# Shaping a minibinder for a NifU family Fe-S cluster assembly protein

The target was a SUF system NifU family Fe-S cluster assembly protein from Chloroflexota, or possibly one domain of it: MSGLYKEHILDHYANPRNWGRLDSPDIAADADDPSCGDQVHLEIDLDSDGRVAQVAFEGEGCIISMASTSLFTEYIKGKTVAELEAISEDDVLRVLNAPVGSGRRRCALTPLRALQAGLREYRERAQRDAKNN

The starting design was a 93-residue minibinder: SRYLEELKEEVRREARDDEDAALEAVERLIDVAEGASEEDLAMIREIIDILIRFVRRFDPNFRERAARRQIDSLEDVLLVLSYLEYVLRRRRQ

The predicted pose of the binder on its target:
């Protein structure tokens, strides 16, 4: 392998994990990045204990954003909603485990933006349900 | 550069039907990319476009669109070349 890019990045780009859609996801959201043309759709199902049971994503984007999203979908399995809310930018970059130039940092964080948007909608829905009950 | 112009013509002639020639071309591009001028990077991008079209002919899962949008800087060039190398090497195994 030439240069700085690790084989796991290239593997996750060529063979994305958890590719697809879920039937009735508990959490779904989109994120994009106009600077690199990324588009990511993320879906999550929670089990009865409130933990991530299944994850799916589809999208199109640069090598960094797609590989990061693939790795991210593996990372979030089994986490509670509270643990998902606590995920930081540094956590995502650590999971990616590859050097990322300043121009590609935003691409690497696309899956986190998608998750954060989905968690906002999920929380708002939960608040509406609590008021009605 | 004259080296890159000659490589471009070699790729047009030989890499269309020869995966070994395509891989050799990618390896040569990686070797010269680190010291490349802006004009050399533009030529390397042209050669990458040729190689992408070749790889797409036999790998329907190749993610062509994302690879093309990444070649604005030396980091982009190296990343796309690394991806082409990865795809071509796996076909030989």
């Amino acid at each position: 392998m030439s240069g700085l890019y690790k084989e796991h990045i290239l593997d996750h780009y060529a063979n994305p994990r958890n590719w697809g859609r879920l039937d009735s996801p508990d959490i779904a959201a989109d994120a994009d990045d106009p600077s690199c043309g990324d588009q990511v759709h993320l879906e999550i199902d929670l089990d009865s204990d409130g933990r991530v049971a299944q994850v799916a994503f589809e999208g199109e984007g640069c090598i960094i954003s797609m590989a990061s999203t693939s790795l991210f979908t593996e990372y979030i399995k089994g986490k509670t909603v509270a643990e998902l809310e606590a995920i930081s930018e540094d956590d995502v970059l650590r999971v990616l485990n590859a050097p990322v130039g300043s121009g590609r940092r935003r691409c690497a964080l696309t899956p986190l933006r998608a998750l954060q948007a989905g968690l906002r909608e999920y929380r708002e829905r939960a608040q509406r349900d609590a008021k009605n009950n | 550069s004259r080296y890159l112009e000659e490589l471009k013509e070699e790729v047009r002639r030989e890499a269309r039907d020869d995966e070994d020639a395509a891989l050799e071309a990618v390896e040569r591009l990686i070797d010269v990319a680190e010291g490349a001028s802006e004009e050399d990077l533009a030529m390397i991008r042209e050669i990458i476009d040729i190689l992408i079209r070749f790889v797409r002919r036999f790998d329907p899962n190749f993610r062509e669109r994302a690879a093309r949008r990444q070649i604005d800087s030396l980091e982009d060039v190296l990343l796309v070349l690394s991806y082409l190398e990865y795809v071509l090497r796996r076909r030989r195994q």

In the starting complex, binder helices 4 and 5 lay against a largely hydrophobic patch formed by target Leu10, Tyr13, Ala14, Ile63 and Ile64. Beside it were a target loop carrying Glu60, Gly61 and Cys62, and another carrying Arg104. All structures and binding effects described here were computed, and none were measured.

Each variant was compared with the parent, meaning the best design up to that point. Substitutions always refer to the binder.

## Helix 4 and the loop before it

The first variant was Ala67Leu, in helix 4, where the alanine only grazed target Tyr13. The predicted effect was positive, and the variant became the parent. Leu67 reached both Tyr13 and Ile63 of the target, and binder Tyr83 gained a contact with target Ala14. The larger aliphatic side chain probably filled hydrophobic space that a methyl group had left open.

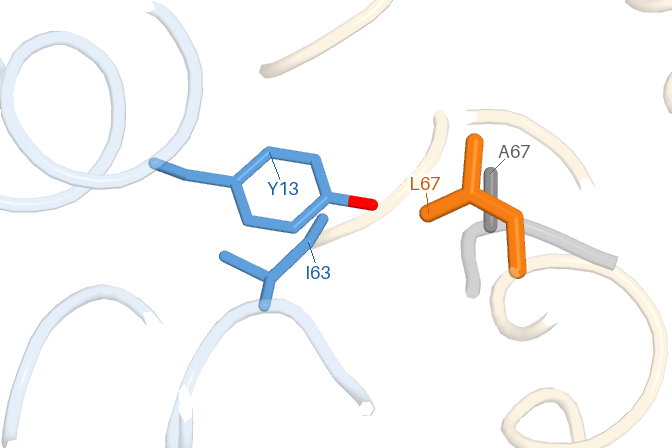
Ala67Leu, with the old side chain in gray, the new one in orange, and target Tyr13 and Ile63 in blue. Here and below, any dashes link polar atoms that lie close in one sampled model; the description keeps to bonds found in a majority of the models.

Ala66Gln changed the neighboring residue, which rested against target Gly61. It was predicted to be tolerated, with no clear change, so the parent stayed. Glutamine touched the same glycine, suggesting that its extra length and amide group found little to do.

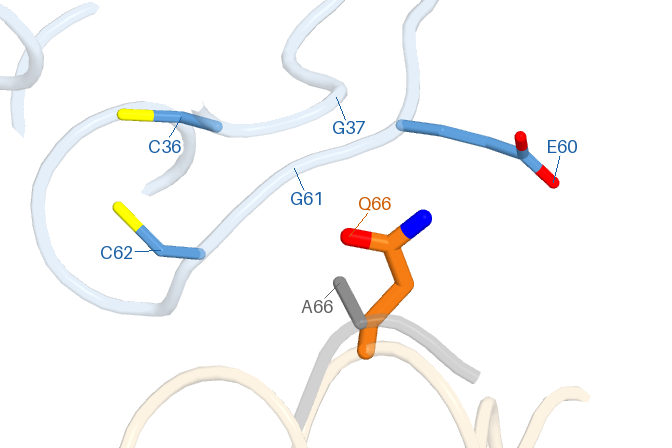
Ala66Gln near target Cys36, Glu60, Gly61 and Cys62.

Next came Arg16Pro + Ile44Leu + Arg63Pro + Arg65Ala. Binder Arg16 in helix 1 and Ile44 in helix 3 had no lasting contact with the target. Arg63, in the loop before helix 4, lay against target Tyr13 and Trp19 and hydrogen-bonded with Tyr13, while Arg65 in helix 4 touched target Glu60. The predicted effect was strongly positive, and all four substitutions were carried forward.

Pro63 still touched target Tyr13, but the arginine's hydrogen bonds and its contact with target Trp19 were gone. Ala65 made no consistent contact, and binder Ala66 loosened from target Gly61. These losses did not explain the gain. Proline may have stiffened the loop in a useful shape, though this variant alone could not apportion the credit.

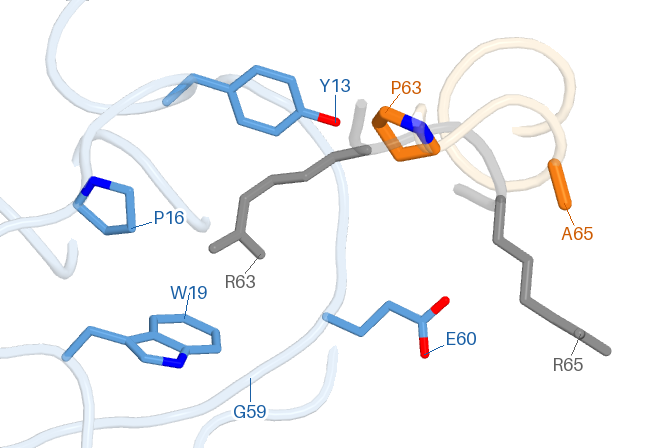
Arg63Pro + Arg65Ala with target Tyr13, Trp19 and Glu60.

Pro63Leu + Ala66Trp + Ser82Leu + Tyr83Ile involved both interface helices. Pro63 sat on target Tyr13, and Ala66 brushed target Tyr13 and Gly61. In helix 5, Ser82 touched target Leu10, while Tyr83 spanned target Leu10, Tyr13, Ala14 and Ile63. The set was predicted to be severely damaging. The binder could no longer be placed reliably, so its new contacts were unknown. Losing a broad aromatic ring and crowding two small positions were both plausible causes.

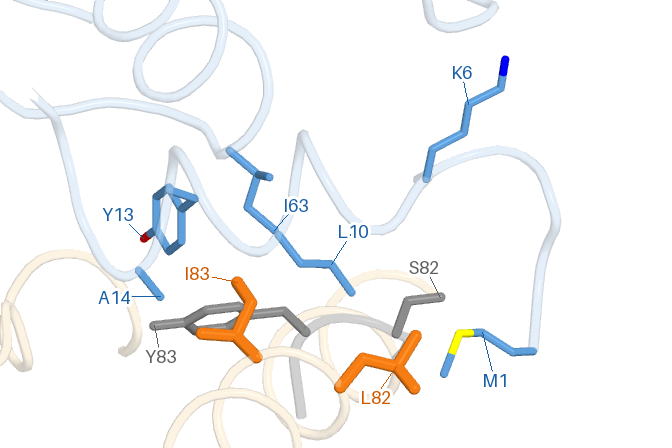
Ser82Leu + Tyr83Ile with target Leu10, Tyr13, Ala14 and Ile63.

## Around target Cys62, Ile63 and Tyr13

Gln70Glu altered a helix 4 residue that touched target Cys62 and Ile63, hydrogen-bonded to the backbone of that isoleucine, and used its own backbone to bond with target Arg104. The predicted effect was strongly negative. Glu70 kept all these contacts, but binder Asp72 lost its salt bridge to target Arg104, and binder Tyr86 lost contact with target Asp11. Glutamate has nearly the shape of glutamine, so charge was the likely problem: a carboxylate costs more than an amide to withdraw from water.

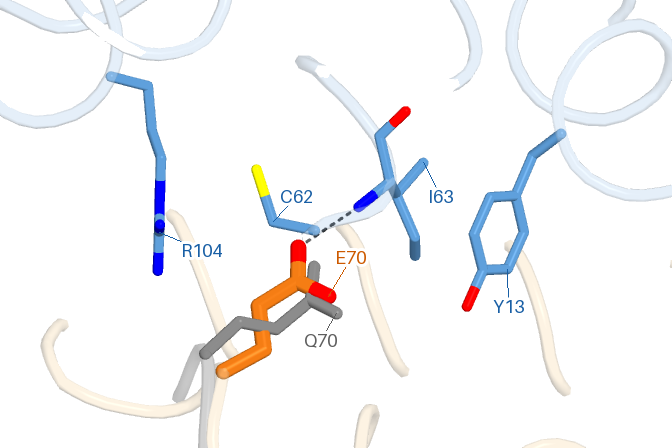
Gln70Glu beside target Cys62, Ile63 and Arg104.

In Ala66Gln + Gln70Glu, the replaced alanine had skimmed target Tyr13 and Gly61, and the glutamine had engaged target Cys62, Ile63 and Arg104. This pair was predicted to be damaging. Gln66 settled against target Gly61 and Glu70 retained the glutamine's contacts, while binder Tyr83 parted from target Ile63. The penalty was milder than for Gln70Glu alone, for reasons the contacts did not reveal.

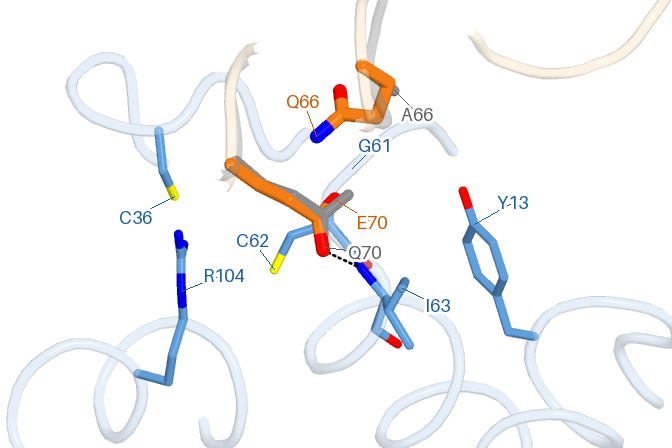
Ala66Gln + Gln70Glu with target Gly61, Cys62, Ile63 and Arg104.

Another variant combined Glu34Asp + Pro63Asn + Arg69Met + Leu79Tyr. Glu34 in helix 2 had no regular target partner, Pro63 touched target Tyr13, and Arg69 in helix 4 just reached target Cys36 and Glu60. Leu79 in helix 5 nestled against target Ile63 and Ile64. The predicted effect was negative and large, and no dependable binding arrangement emerged. Tyrosine may have been too bulky and polar for the spot beside the isoleucines, although the loss of the proline could also have contributed.

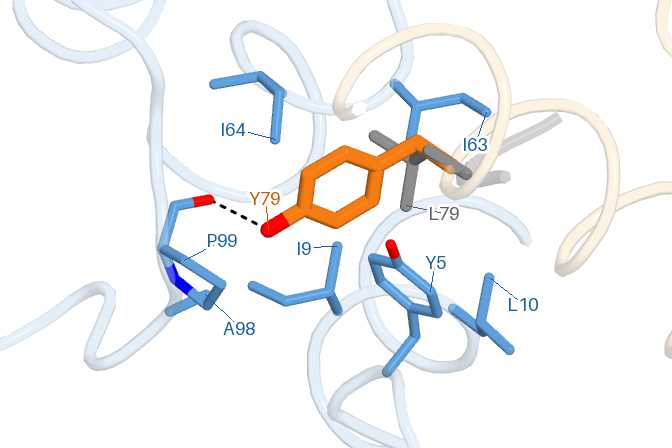
Leu79Tyr among target Tyr5, Leu10, Ile63 and Ile64.

Pro63Arg restored the original loop residue in place of the proline lying on target Tyr13. The reversion was predicted to be damaging. Arginine touched that tyrosine and regained a hydrogen bond to its backbone, so the extra bond did not make a better design. This single substitution showed that proline was preferred here, perhaps because its ring restricts the backbone and lowers the cost of ordering the loop.

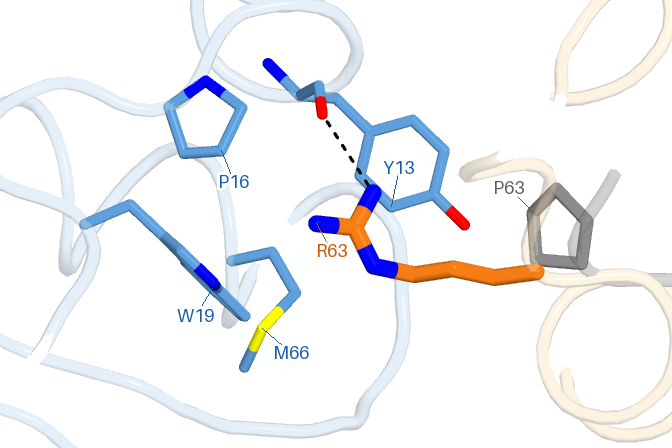
Pro63Arg next to target Tyr13, Pro16 and Trp19.

Leu67Phe + Arg69Tyr + Gln70Arg + Asp76Asn followed. Leu67 had bridged target Tyr13 and Ile63, Arg69 had lightly touched target Cys36 and Glu60, and Gln70 had met target Cys62, Ile63 and Arg104. Asp76 in helix 5 had formed a salt bridge with that same arginine. The combination was predicted to be highly damaging, and the binder's position became uncertain. Removing an acid while adding a positive charge near target Arg104 was a likely liability, but the new aromatic rings might also have fitted poorly.

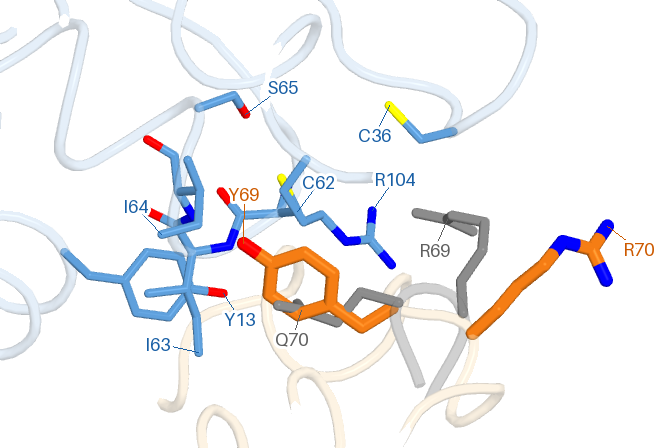
Arg69Tyr + Gln70Arg, superimposed on the parent's pose, with target Cys36, Cys62, Ile63 and Arg104.

## Helix 5 and the loop at target Tyr13

Leu79Ile + Glu85Tyr changed two helix 5 residues. Leu79 lay against target Ile63 and Ile64, whereas Glu85 had no persistent partner. The pair was predicted to be advantageous and became the parent.

Ile79 kept both isoleucine contacts and added target Tyr5, while Tyr85 met target Leu4. Binder helix 2 also joined in: Glu27 and Ile30 touched target Met1, and Glu34 hydrogen-bonded to the backbone of target Gly3. The gain probably came from extending the interface over the target's N-terminal segment, whose nonpolar side chains suit aliphatic and aromatic partners. Neither substitution was tested alone.

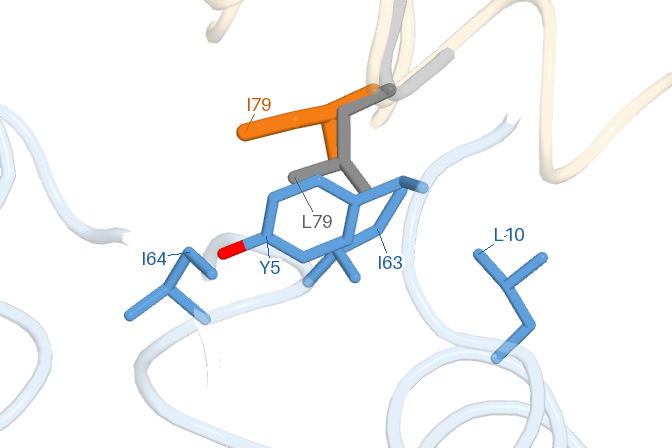
Leu79Ile with target Tyr5, Leu10, Ile63 and Ile64.

On this parent, Pro63Arg + Ala66Gln replaced the proline on target Tyr13 and the alanine at the fringe of target Tyr13 and Gly61. The predicted effect was negative. Arg63 still touched the tyrosine, and Gln66 now met target Glu60. Since Ala66Gln had been neutral earlier, losing the proline was the likelier cause.

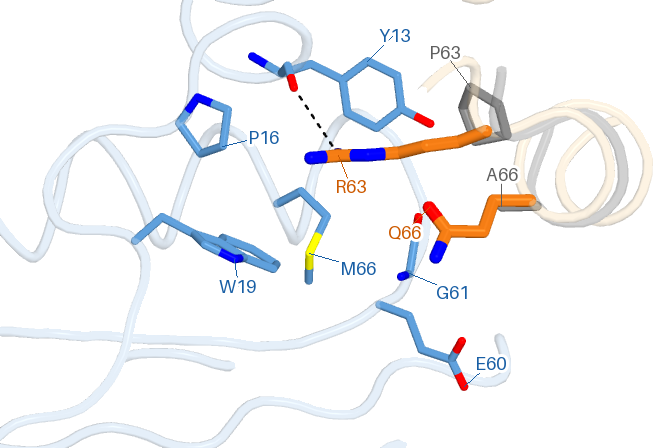
Pro63Arg + Ala66Gln with target Tyr13, Trp19, Glu60 and Gly61.

Pro63Arg + Gln70Glu exchanged the same proline on target Tyr13, together with the glutamine facing target Cys62, Ile63 and Arg104. Here the predicted effect was strongly negative. Arg63 stayed on the tyrosine. Glu70 gained a salt bridge to target Arg104, but lost its contact and hydrogen bond with target Ile63 and sat near the negative charge of target Asp38. The new ion pair apparently could not offset two substitutions that had each been unfavorable alone.

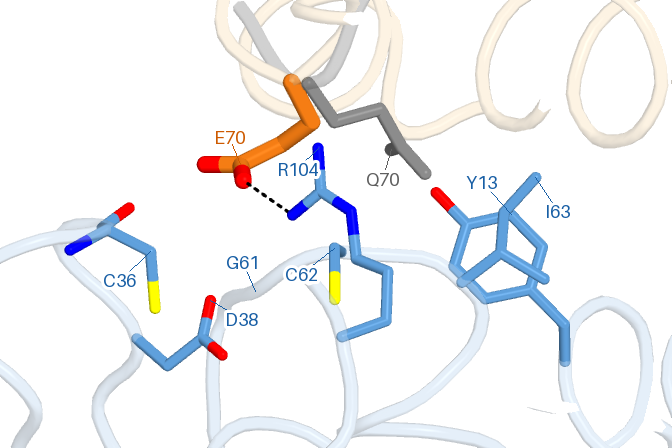
Gln70Glu with target Asp38, Cys62, Ile63 and Arg104.

## Helix 2 and the center of the site

Glu27Ala + Ile30Val + Gln70Gly + Glu75Arg reached across three helices. In helix 2, Glu27 touched target Met1, and Ile30 touched target Met1 and Gly3. Gln70 engaged target Cys62, Ile63 and Arg104, and Glu75 in helix 5 hydrogen-bonded to the backbone of target Gly101. The variant was predicted to be severely damaging.

The binder shifted on the target. Ala27 and Val30 still met target Met1, and Val30 also touched target Leu4, but Gly70 had no stable contact and Arg75 brought a positive charge near target Arg104. Binder Pro63 and Leu67 both left target Tyr13, and Glu34 lost its bond to target Gly3. Binder Tyr83 gained a hydrogen bond to the backbone of target Leu10, and binder Arg90 paired with target Glu7. Losing the glutamine and adding repulsion probably outweighed these gains, though neither change was isolated.

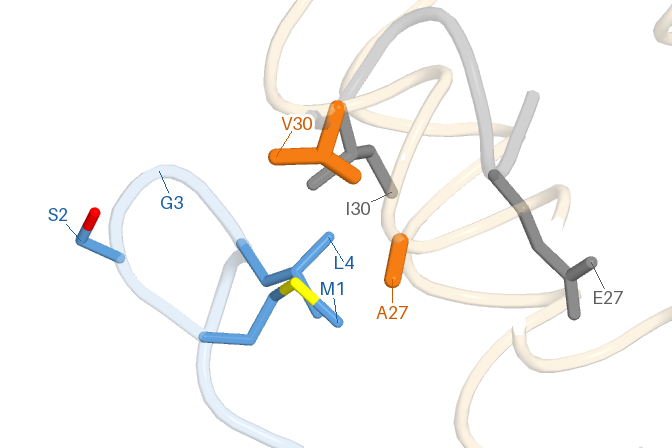
Glu27Ala + Ile30Val beside target Met1, Ser2, Gly3 and Leu4.

In Gly35Glu + Pro63Arg, the helix 2 glycine had no sustained target contact, and the proline rested on target Tyr13. The predicted effect was negative. Glu35 found no partner either, while Arg63 touched the tyrosine and bonded to its backbone. The result resembled Pro63Arg alone, suggesting that the loop substitution accounted for it.

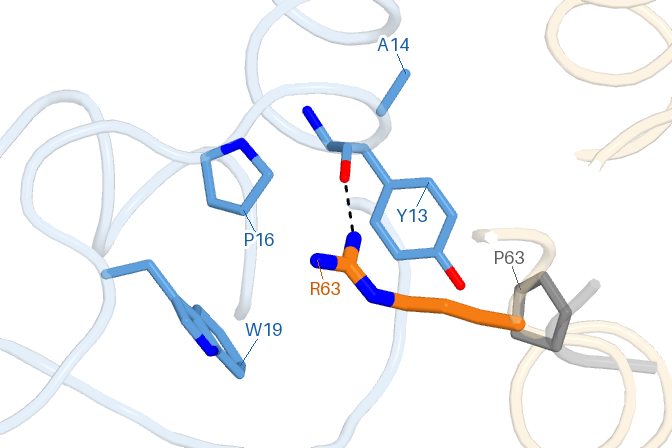
Pro63Arg with target Tyr13, Ala14, Pro16 and Trp19.

Leu67Val + Asp76Trp + Ile79Lys + Tyr85Phe changed four contacting residues. Leu67 touched target Tyr13 and Ile63, Asp76 paired with target Arg104, Ile79 sat among target Tyr5, Ile63 and Ile64, and Tyr85 met target Leu4. Together they were predicted to be very damaging, leaving no trustworthy model of the complex. Lysine in a hydrophobic spot and removal of the salt bridge were reasonable suspects, and the shorter valine may have added to the cost.

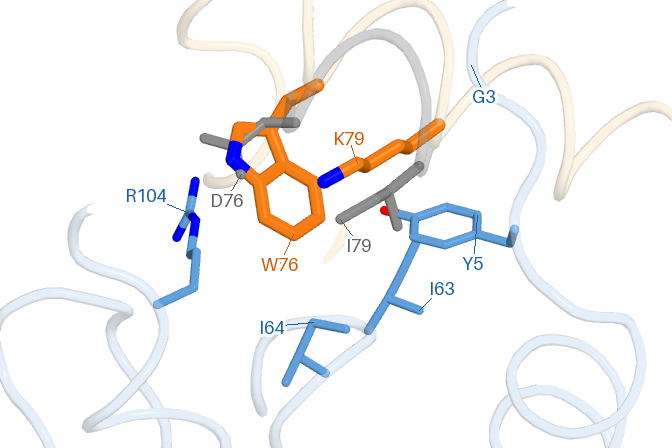
Asp76Trp + Ile79Lys with target Tyr5, Ile63, Ile64 and Arg104.

Gln70Glu was then made alone on this parent, where the glutamine still contacted target Cys62, Ile63 and Arg104. Once again the predicted effect was strongly negative. Glu70 preserved those interactions, and binder Arg90 gained a salt bridge to target Glu7, so the contacts offered no explanation. An unfavorable setting for a negative charge remained the simplest inference across all the Glu70 variants.

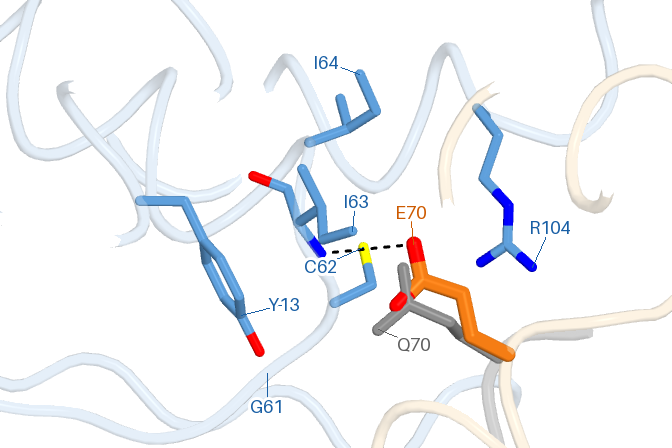
Gln70Glu with target Gly61, Cys62, Ile63, Ile64 and Arg104.

## The whole interface

The best design carried Arg16Pro + Ile44Leu + Arg63Pro + Arg65Ala + Ala67Leu + Leu79Ile + Glu85Tyr, and their predicted effect relative to the start was strongly positive.

Its sequence was: SRYLEELKEEVRREAPDDEDAALEAVERLIDVAEGASEEDLAMLREIIDILIRFVRRFDPNFPEAALRRQIDSLEDVLIVLSYLYYVLRRRRQ

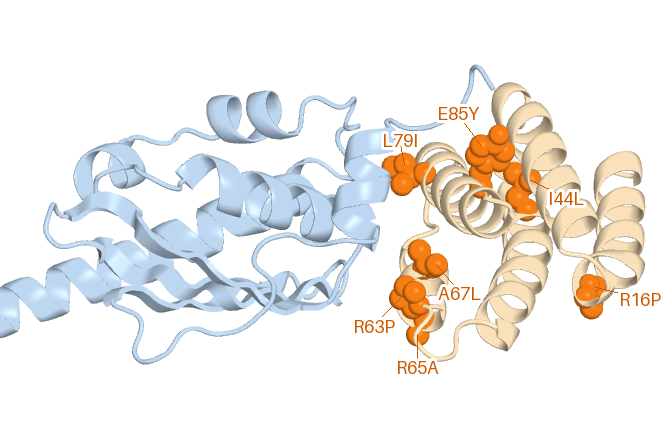
The final complex, with the target in pale blue, the binder in pale orange, and side chains that differ from the start as orange spheres.

The predictions favored a hydrophobic center, with binder Leu67, Ile79 and Tyr83 together covering target Tyr5, Leu10, Tyr13, Ala14, Ile63 and Ile64. Single substitutions gave the clearest preferences in the binder: leucine over alanine at 67, proline over arginine at 63, and neutral glutamine over glutamate at 70. Position 66 accepted either alanine or glutamine.

Around that center, the favored design kept acids at 72 and 76 for target Arg104, and Glu75 for the backbone of target Gly101. Binder Ser82 hydrogen-bonded to the backbone of target Tyr5, and Tyr86 bonded to target Asp11 and Asn15. Tyr85, Leu78 and helix 2 extended the binder's reach over the target's N-terminus. These roles rested on modelled contacts and, for some, combined substitutions.

Above all, the predictions argued against glutamate at 70 and arginine at 63, even when they offered an extra salt bridge or hydrogen bond. More tentatively, they disfavored charged or bulky residues at 79, loss of the aromatic ring at 83, and removing acids or adding positive charge near target Arg104.